# A minibinder for a Geodermatophilaceae DUF4440 protein

The target is a DUF4440 domain-containing protein from Geodermatophilaceae, and the sequence used may be just one domain of it.

Target sequence: MTSAHPYDAQIRALYAQFLDGWNRRSGAAVAAAFADDGDIIGYDGTHHHGRLAIAADFRQIFASHQTATYIAVIRSVRPVAPGVAVLLAHAGMIPPGDNDIHPRYHTVHTVIAVDEGAGRWRISLLQATPAAWHQHPEAREALTQELRGLLAPQ

The site is mostly helical. On the target, one stretch supplies Gly27, Ala28, Ala29 and Ala31, another supplies Arg51, Leu52, Ala55, Ala56 and Arg59, and Ser26 and Asp36 lie in loops. The binder has 69 residues and faces the site with helices 1 and 2 and the loop between them.

Starting binder sequence: SDDDDEDDSAAARAEFRRLLARALELKRERDASGGDDDDARAELKEIADYIKRKLGGRRYKRLIRALNR

A model of the two together, with the target as the first chain:
């Protein structure tokens, strides 16, 4: 068993913090995972630049819209330079008022995490990309079943 | 300490004015809800922490005084 990196757990925790903020529909909780100049590019292609803009914009989004709940699996956390790492995840969404994953909304999350000094990691960029697996039913089904396994105690 | 090391650039002054205006807006929203707006309180805290870290302690104190009026 190899422990990949001294920051692996912290970076995974930042992503978990983002998901928790989104699922609690709290703009400030979402923003807290981000660097002061951090960026989100949302599933719909909108761009939010800066920790304070993320807090304000997501507070407005959550106040104005019903939002889906994320469930995700982290695929990797990989250092790419001193103080810089990339986290890749697959995510699914449970639409508002629903209790199950809707396969049409599968998403790839790409996260660039940076050390701001003294091991204080923050998200520099999170990009959500719709998974184009709409044309690949086997891949879509495999991810759907994996995520459902995380939801349901069987 | 929060003494005389504030950045006095035009950009820093403009950023402070914008953040102060936002904070006062959030205060008005929170007051209109009878103080029951945890999201507004959390965003106010993010603004206050940012101002203290990036714009200086004197501006932070100005923010706090403005919010307490």
């Amino acid at each position: 068993m190899t422990s990949a990196h001294p920051y692996d757990a912290q970076i995974r925790a930042l992503y978990a913090q983002f998901l928790d903020g989104w699922n609690r529909r709290s703009g400030a909780a979402v923003a807290a995972a981000f660097a002061d100049d951090g960026d989100i590019i949302g599933y719909d292609g909108t761009h939010h630049h800066g920790r304070l803009a993320i807090a304000a914009d997501f507070r407005q989004i959550f106040a104005s819209h019903q939002t889906a709940t994320y469930i995700a699996v982290i695929r990797s956390v990989r250092p790419v330079a001193p103080g810089v790492a990339v986290l890749l995840a697959h995510a699914g969404m449970i639409p508002p008022g629903d209790n199950d994953i809707h396969p049409r909304y599968h998403t790839v999350h790409t996260v660039i995490a940076v050390d701001e000094g003294a091991g204080r990691w923050r998200i520099s960029l999170l990009q959500a990309t719709p998974a184009a697996w709409h044309q690949h039913p086997e891949a879509r089904e495999a991810l759907t079943q994996e995520l459902r396994g995380l939801l349901a105690p069987q | 300490s929060d003494d005389d090391d504030e950045d006095d650039s035009a950009a820093a002054r403009a950023e402070f004015r914008r953040l102060l205006a936002r904070a006062l807006e959030l205060k008005r929203e929170r007051d209109a809800s009878g103080g029951d707006d945890d999201d507004a309180r959390a965003e106010l805290k993010e603004i206050a922490d940012y101002i203290k870290r990036k714009l200086g302690g004197r501006r932070y104190k100005r923010l706090i005084r403005a919010l307490n009026r």

All structures and binding outcomes here are computational estimates, and none has been measured. Each design is made from, and compared with, the parent sequence, meaning the best one so far. Replacements always refer to the binder.

## Helix 1 and the connecting loop

When design 1 is modeled, with p.Arg22Ala and p.Glu29Asn in helix 1, the complex is greatly destabilized. In the parent, Arg22 lies near the like-charged target Arg59, while Glu29 forms a salt bridge with it. The variant removes both a possible repulsion and an attraction, but it yields no reliable pose, and the two effects cannot be separated.

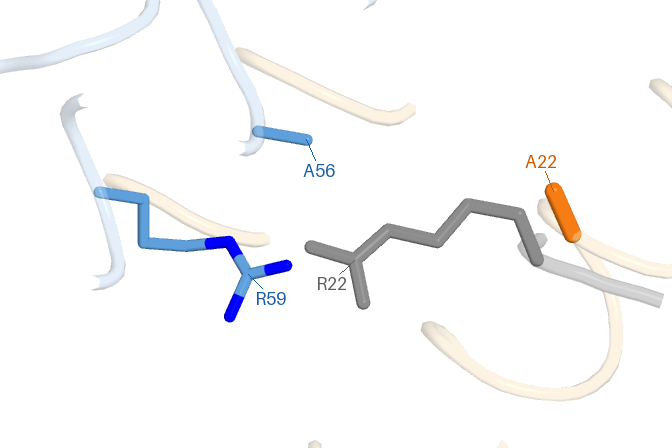
Close-up of p.Arg22Ala with target Ala56 and Arg59, showing the old side chain in gray, the new one in orange and target residues in blue. Each close-up shows one of several predicted models, with close polar atoms joined by dashes; the description keeps to bonds found in a majority of the models.

If the binder is edited by p.Arg30Tyr in helix 1 (design 2), it is predicted to bind much more strongly. Neither side chain keeps a steady contact with the target, so the contacts do not explain the gain. Tyr30 is carried forward in the new parent sequence.

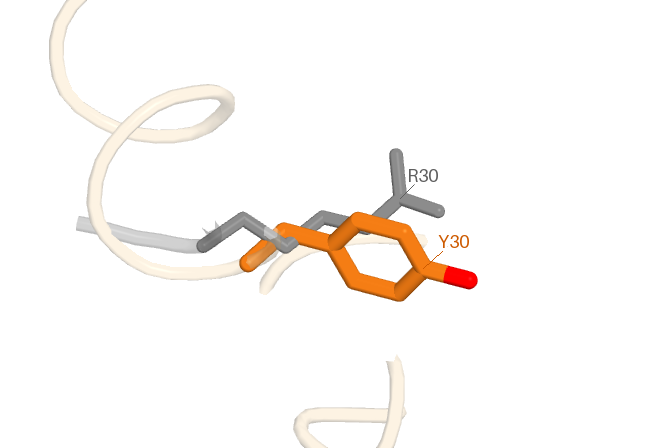
Close-up of p.Arg30Tyr, with no target residue near enough to draw.

Consider design 3, with p.Glu29Lys in helix 1 and p.Asp37Leu in the loop. Predicted affinity falls sharply. Both original acids pair with target Arg59, and the variant cannot be placed with confidence. Exchanging them for a positive charge and a hydrocarbon plausibly leaves that arginine poorly compensated.

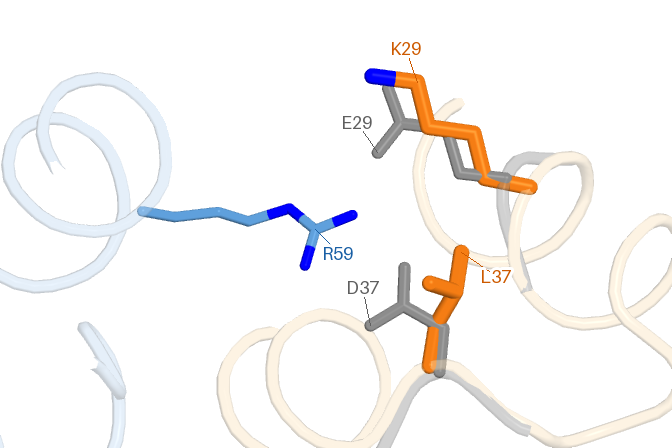
Close-up of p.Glu29Lys and p.Asp37Leu by target Arg59, with the variant laid onto the earlier design's pose.

## Helix 2 and the periphery

For predicted binding, p.Lys52Arg in helix 2 (design 4) is about neutral. The replacement preserves the positive charge, and neither residue engages the target consistently. The parent keeps Lys52.

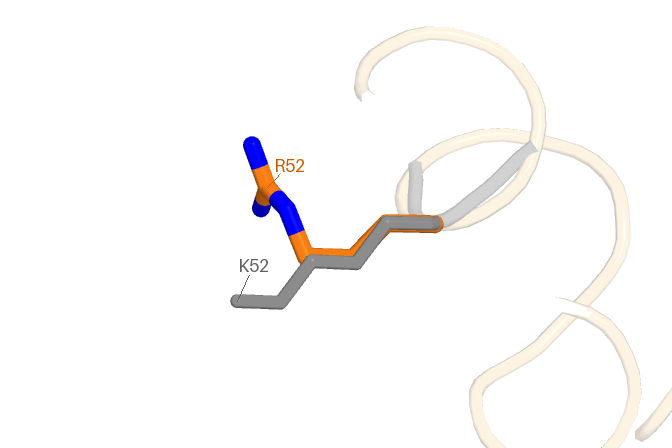
Close-up of p.Lys52Arg, with no target residue within drawing range.

When design 5 is modeled, with p.Ala42Leu in helix 2 and p.Arg69Gln at the C-terminus, the complex is essentially unaffected. Ala42 grazes target Ala28, and the larger leucine brushes Ser26 as well, still only lightly. Position 69 has no lasting target contact either way. Neither replacement is kept.

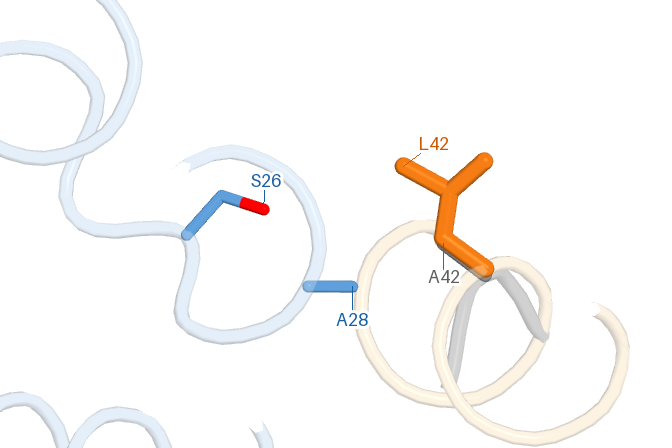
Close-up of p.Ala42Leu with target Ser26 and Ala28.

With p.Ile47Gln in helix 2 (design 6), the binder is expected to bind less strongly. Both residues make only marginal contact with target Leu52. A polar amide may be a poorer neighbor for that leucine, or may support the binder's own helix packing less well.

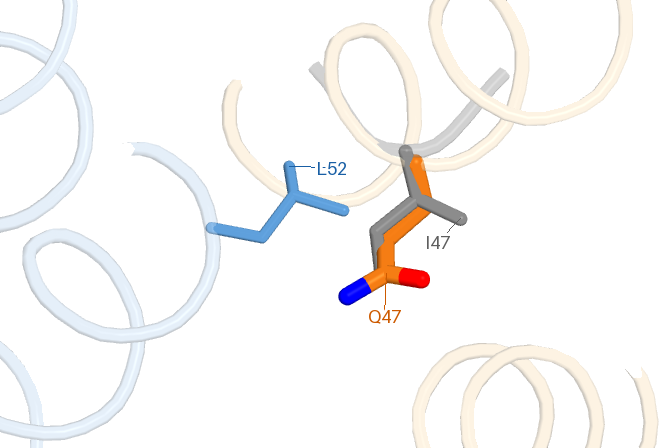
Close-up of p.Ile47Gln with target Leu52.

Consider design 7, with p.Asp39Leu and p.Arg53Tyr, both in helix 2. Computed affinity is greatly lowered, and no dependable pose emerges. In the parent, Asp39 rests against target Ser26 and hydrogen-bonds to it, accepts hydrogen bonds from the backbone of Gly27 and Ala28, and forms a salt bridge with Arg59. Leucine can supply none of those polar interactions. Arg53 pairs with target Asp36, though it also lies near the like-charged Arg51, and tyrosine lacks the charge for that pairing. Either loss could be responsible.

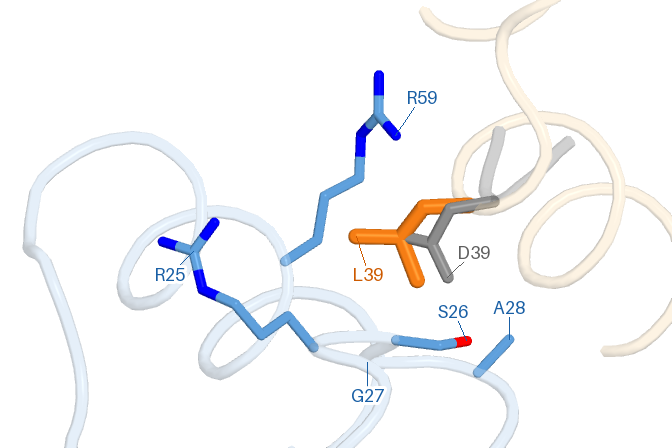
Close-up of p.Asp39Leu with target Arg25, Ser26, Gly27, Ala28 and Arg59, with the variant laid onto the earlier design's pose.

## The surface around target Leu52

In the prediction for design 8, the helix 2 pair p.Glu43Asp and p.Tyr50Phe is highly detrimental to binding. The parent's Glu43 lies against target Ala55 and Ala56, and Tyr50 against Asp36 and Leu52. The replacements remove only a methylene and a hydroxyl, yet the model no longer settles on a pose. Reach at position 43, the hydroxyl at position 50, or both may matter.

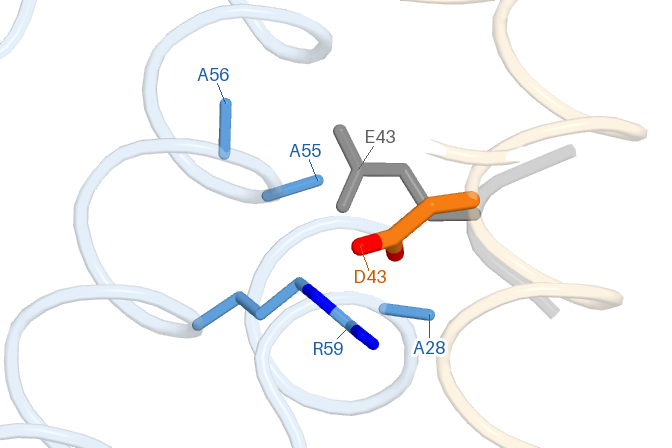
Close-up of p.Glu43Asp with target Ala28, Ala55, Ala56 and Arg59.

When p.Leu19Phe in helix 1 is modeled (design 9), the complex is destabilized. Phenylalanine sits against target Leu52 just as leucine does, so no lost contact accounts for this. The rigid, bulkier ring may simply fit the space less well.

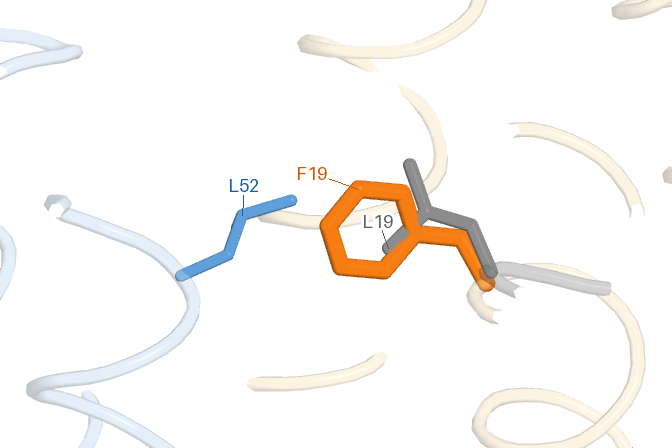
Close-up of p.Leu19Phe with target Leu52.

If the binder carries p.Tyr50Ile in helix 2 (design 10), it is predicted to bind far less strongly. Isoleucine retains the contact with target Leu52 but loses the one with Asp36. Together with design 8, this suggests that hydrophobicity alone is insufficient here, and that tyrosine's long, polar-tipped ring suits a spot between a leucine and an acid.

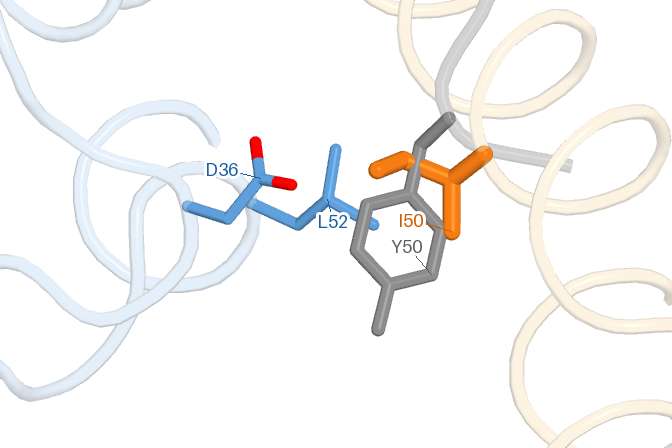
Close-up of p.Tyr50Ile with target Asp36 and Leu52.

## The charged residues and the alanine patch

Consider design 11, with p.Glu46Gln and p.Lys54Phe in helix 2. Modeled affinity drops steeply, and the binder's placement becomes uncertain. In the parent, Glu46 forms a salt bridge with target Arg51, while Lys54 leans on target Asp36 and pairs with its charge. The neutral replacements give up both ion pairs at once, so neither can be singled out.

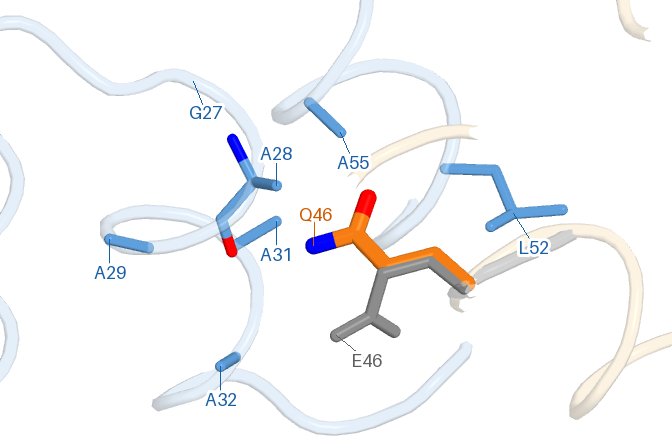
Close-up of p.Glu46Gln with target Gly27, Ala28, Ala29, Ala31, Ala32, Leu52 and Ala55, with the variant laid onto the earlier design's pose.

For computed binding, p.Glu29Tyr in helix 1 (design 12) is detrimental. The salt bridge to target Arg59 gives way to a glancing contact. The ring apparently offers too little in return for the lost charge, and its bulk may carry a cost too.

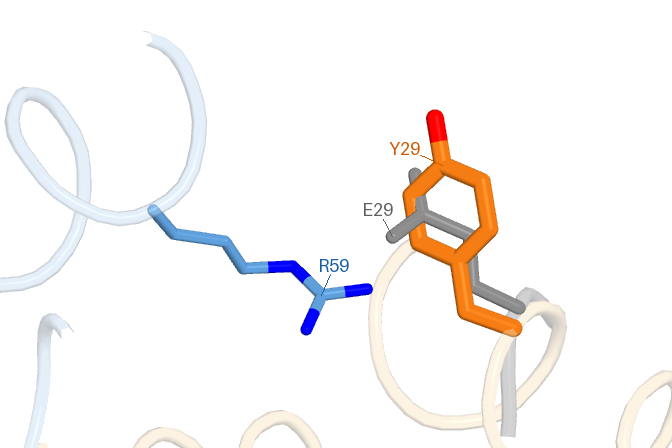
Close-up of p.Glu29Tyr with target Arg59.

When design 13 is modeled, with p.Ala40Thr and p.Glu46Phe in helix 2, the complex is strongly destabilized. Thr40 hydrogen-bonds to target Arg59, which alanine only skims. Phe46 trades the salt bridge with target Arg51 for packing against Ala28, Ala32, Arg51 and Ala55. Elsewhere, binder Leu26 loses its contact with Arg59, Asp39 its hydrogen bond to the Gly27 backbone, and Tyr50 its contact with Asp36. The added bulk may shift the binder, gaining local contacts at the expense of established ones.

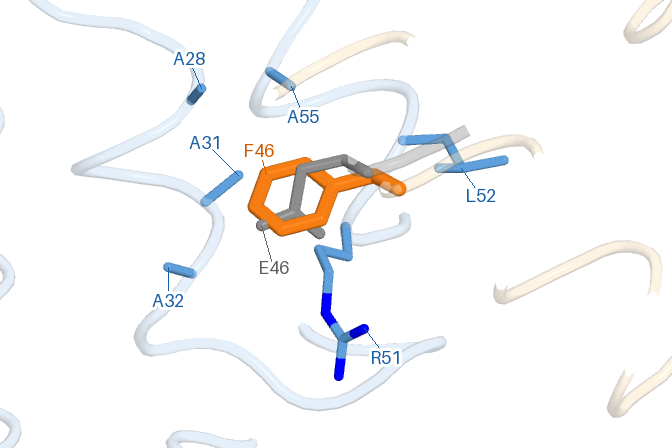
Close-up of p.Glu46Phe with target Ala28, Ala31, Ala32, Arg51, Leu52 and Ala55.

Edited by p.Asp39Glu and p.Arg53Ile in helix 2 (design 14), the binder is expected to bind much less strongly. No trustworthy pose is found. Glutamate keeps the charge but may be too long for the hydrogen bonds Asp39 makes with target Ser26, Gly27 and Ala28. Isoleucine cannot reproduce the salt bridge from Arg53 to target Asp36. As in design 7, the two positions change together and their roles remain entangled.

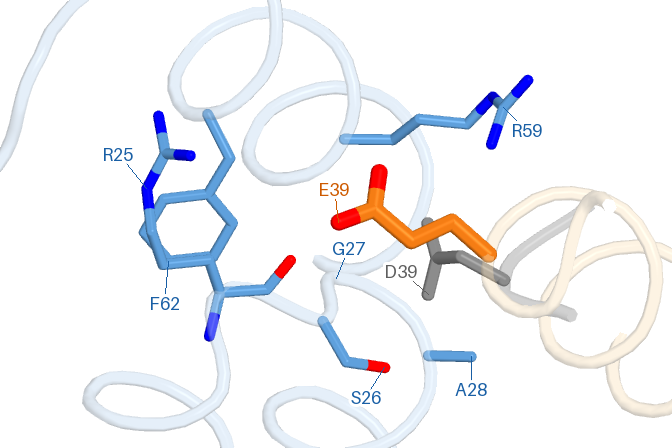
Close-up of p.Asp39Glu with target Arg25, Ser26, Gly27, Ala28, Arg59 and Phe62, with the variant laid onto the earlier design's pose.

Consider p.Asp37Lys in the loop (design 15). Predicted affinity is lowered. A salt bridge with target Arg59 becomes a like-charge encounter, and the surrounding contacts rearrange. Binder Asp39 now packs against Arg59, Glu43 pairs with it, and Glu46 meets target Ala28. Meanwhile Leu26 leaves Arg59, and Asp39 loses its hold on Ser26. The new contacts seem not to offset the charge reversal.

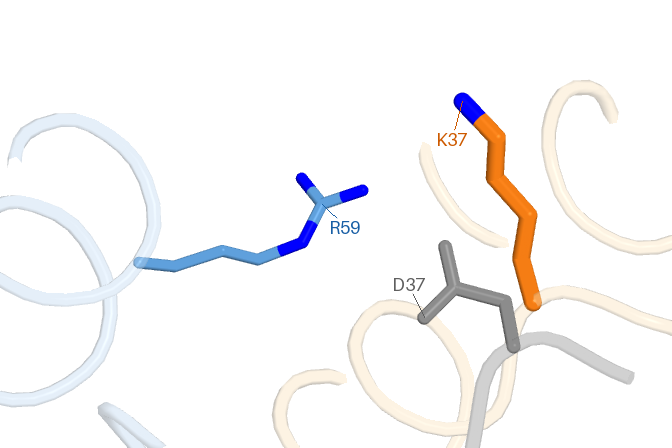
Close-up of p.Asp37Lys with target Arg59.

According to the model, p.Glu43Met in helix 2 (design 16) is very detrimental to binding. Methionine keeps the contacts with target Ala55 and Ala56 and adds Ala28 and Arg59, so lost packing is not the explanation. A negative charge near Arg59 may be worth more than the extra contact. Design 8 keeps that charge on a shorter side chain, but its second replacement clouds the comparison.

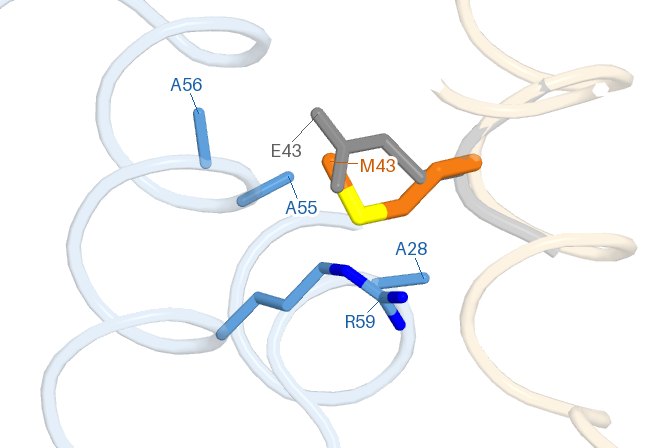
Close-up of p.Glu43Met with target Ala28, Ala55, Ala56 and Arg59.

When design 17 is modeled, with p.Glu29Leu in helix 1 and p.Glu46Leu in helix 2, the complex is stabilized. The salt bridges to target Arg59 and Arg51 both disappear. Leu29 makes only light contact with Arg59, while Leu46 settles against target Ala28. Leucine may suit this alanine-rich patch better than polar glutamine or bulky phenylalanine, and it generally favors helices. Neither replacement is tested alone, so the gain belongs to the pair, and both are carried forward.

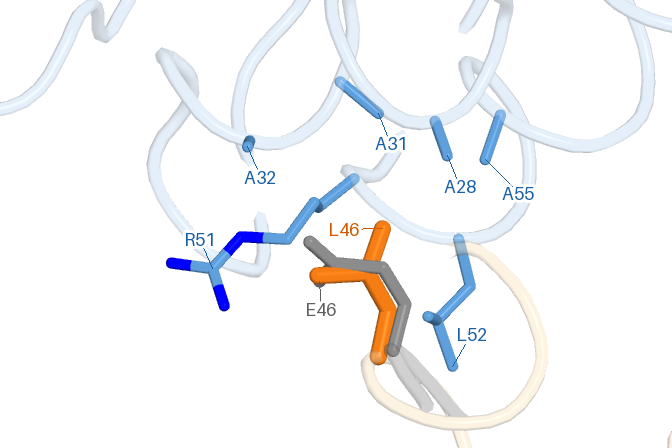
Close-up of p.Glu46Leu with target Ala28, Ala31, Ala32, Arg51, Leu52 and Ala55.

## The resulting interface

Design 17 is the best overall, combining p.Glu29Leu, p.Arg30Tyr and p.Glu46Leu. Its predicted binding is far better than that of the starting binder, and its interface is modeled with confidence.

Final binder sequence: SDDDDEDDSAAARAEFRRLLARALELKRLYDASGGDDDDARAELKLIADYIKRKLGGRRYKRLIRALNR

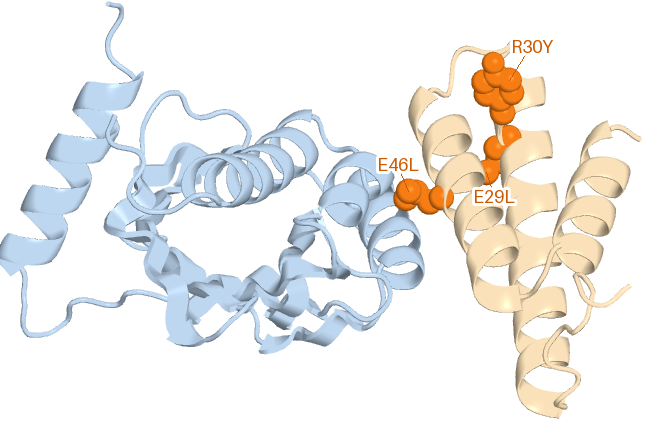
The whole final complex, with the target in pale blue, the binder in pale orange and the side chains that differ from the start as orange spheres.

The predictions favor an acidic neighborhood for target Arg59, made up of binder Asp37, Asp39 and Glu43, with Leu26 packed alongside. Asp39 also hydrogen-bonds to the target's Ser26 to Ala28 segment, and Glu43 covers Ala55 and Ala56. Around target Leu52, they favor aliphatic side chains at binder positions 19 and 47 and tyrosine at 50, which also reaches target Asp36. Binder Arg53 supplies a positive partner for that acid, although the evidence for it and for Asp39 comes only from paired replacements.

Tyr30 is favored for reasons the contacts do not reveal. Leucines at 29 and 46 are favored together, so the original salt bridges at those positions appear replaceable. The predictions argue against a positive charge at 37, methionine at 43, glutamine at 47, isoleucine at 50, and the aromatic rings tried at 19 and 29. Extra contacts alone are a poor guide on this surface, especially when they come at the cost of existing ones.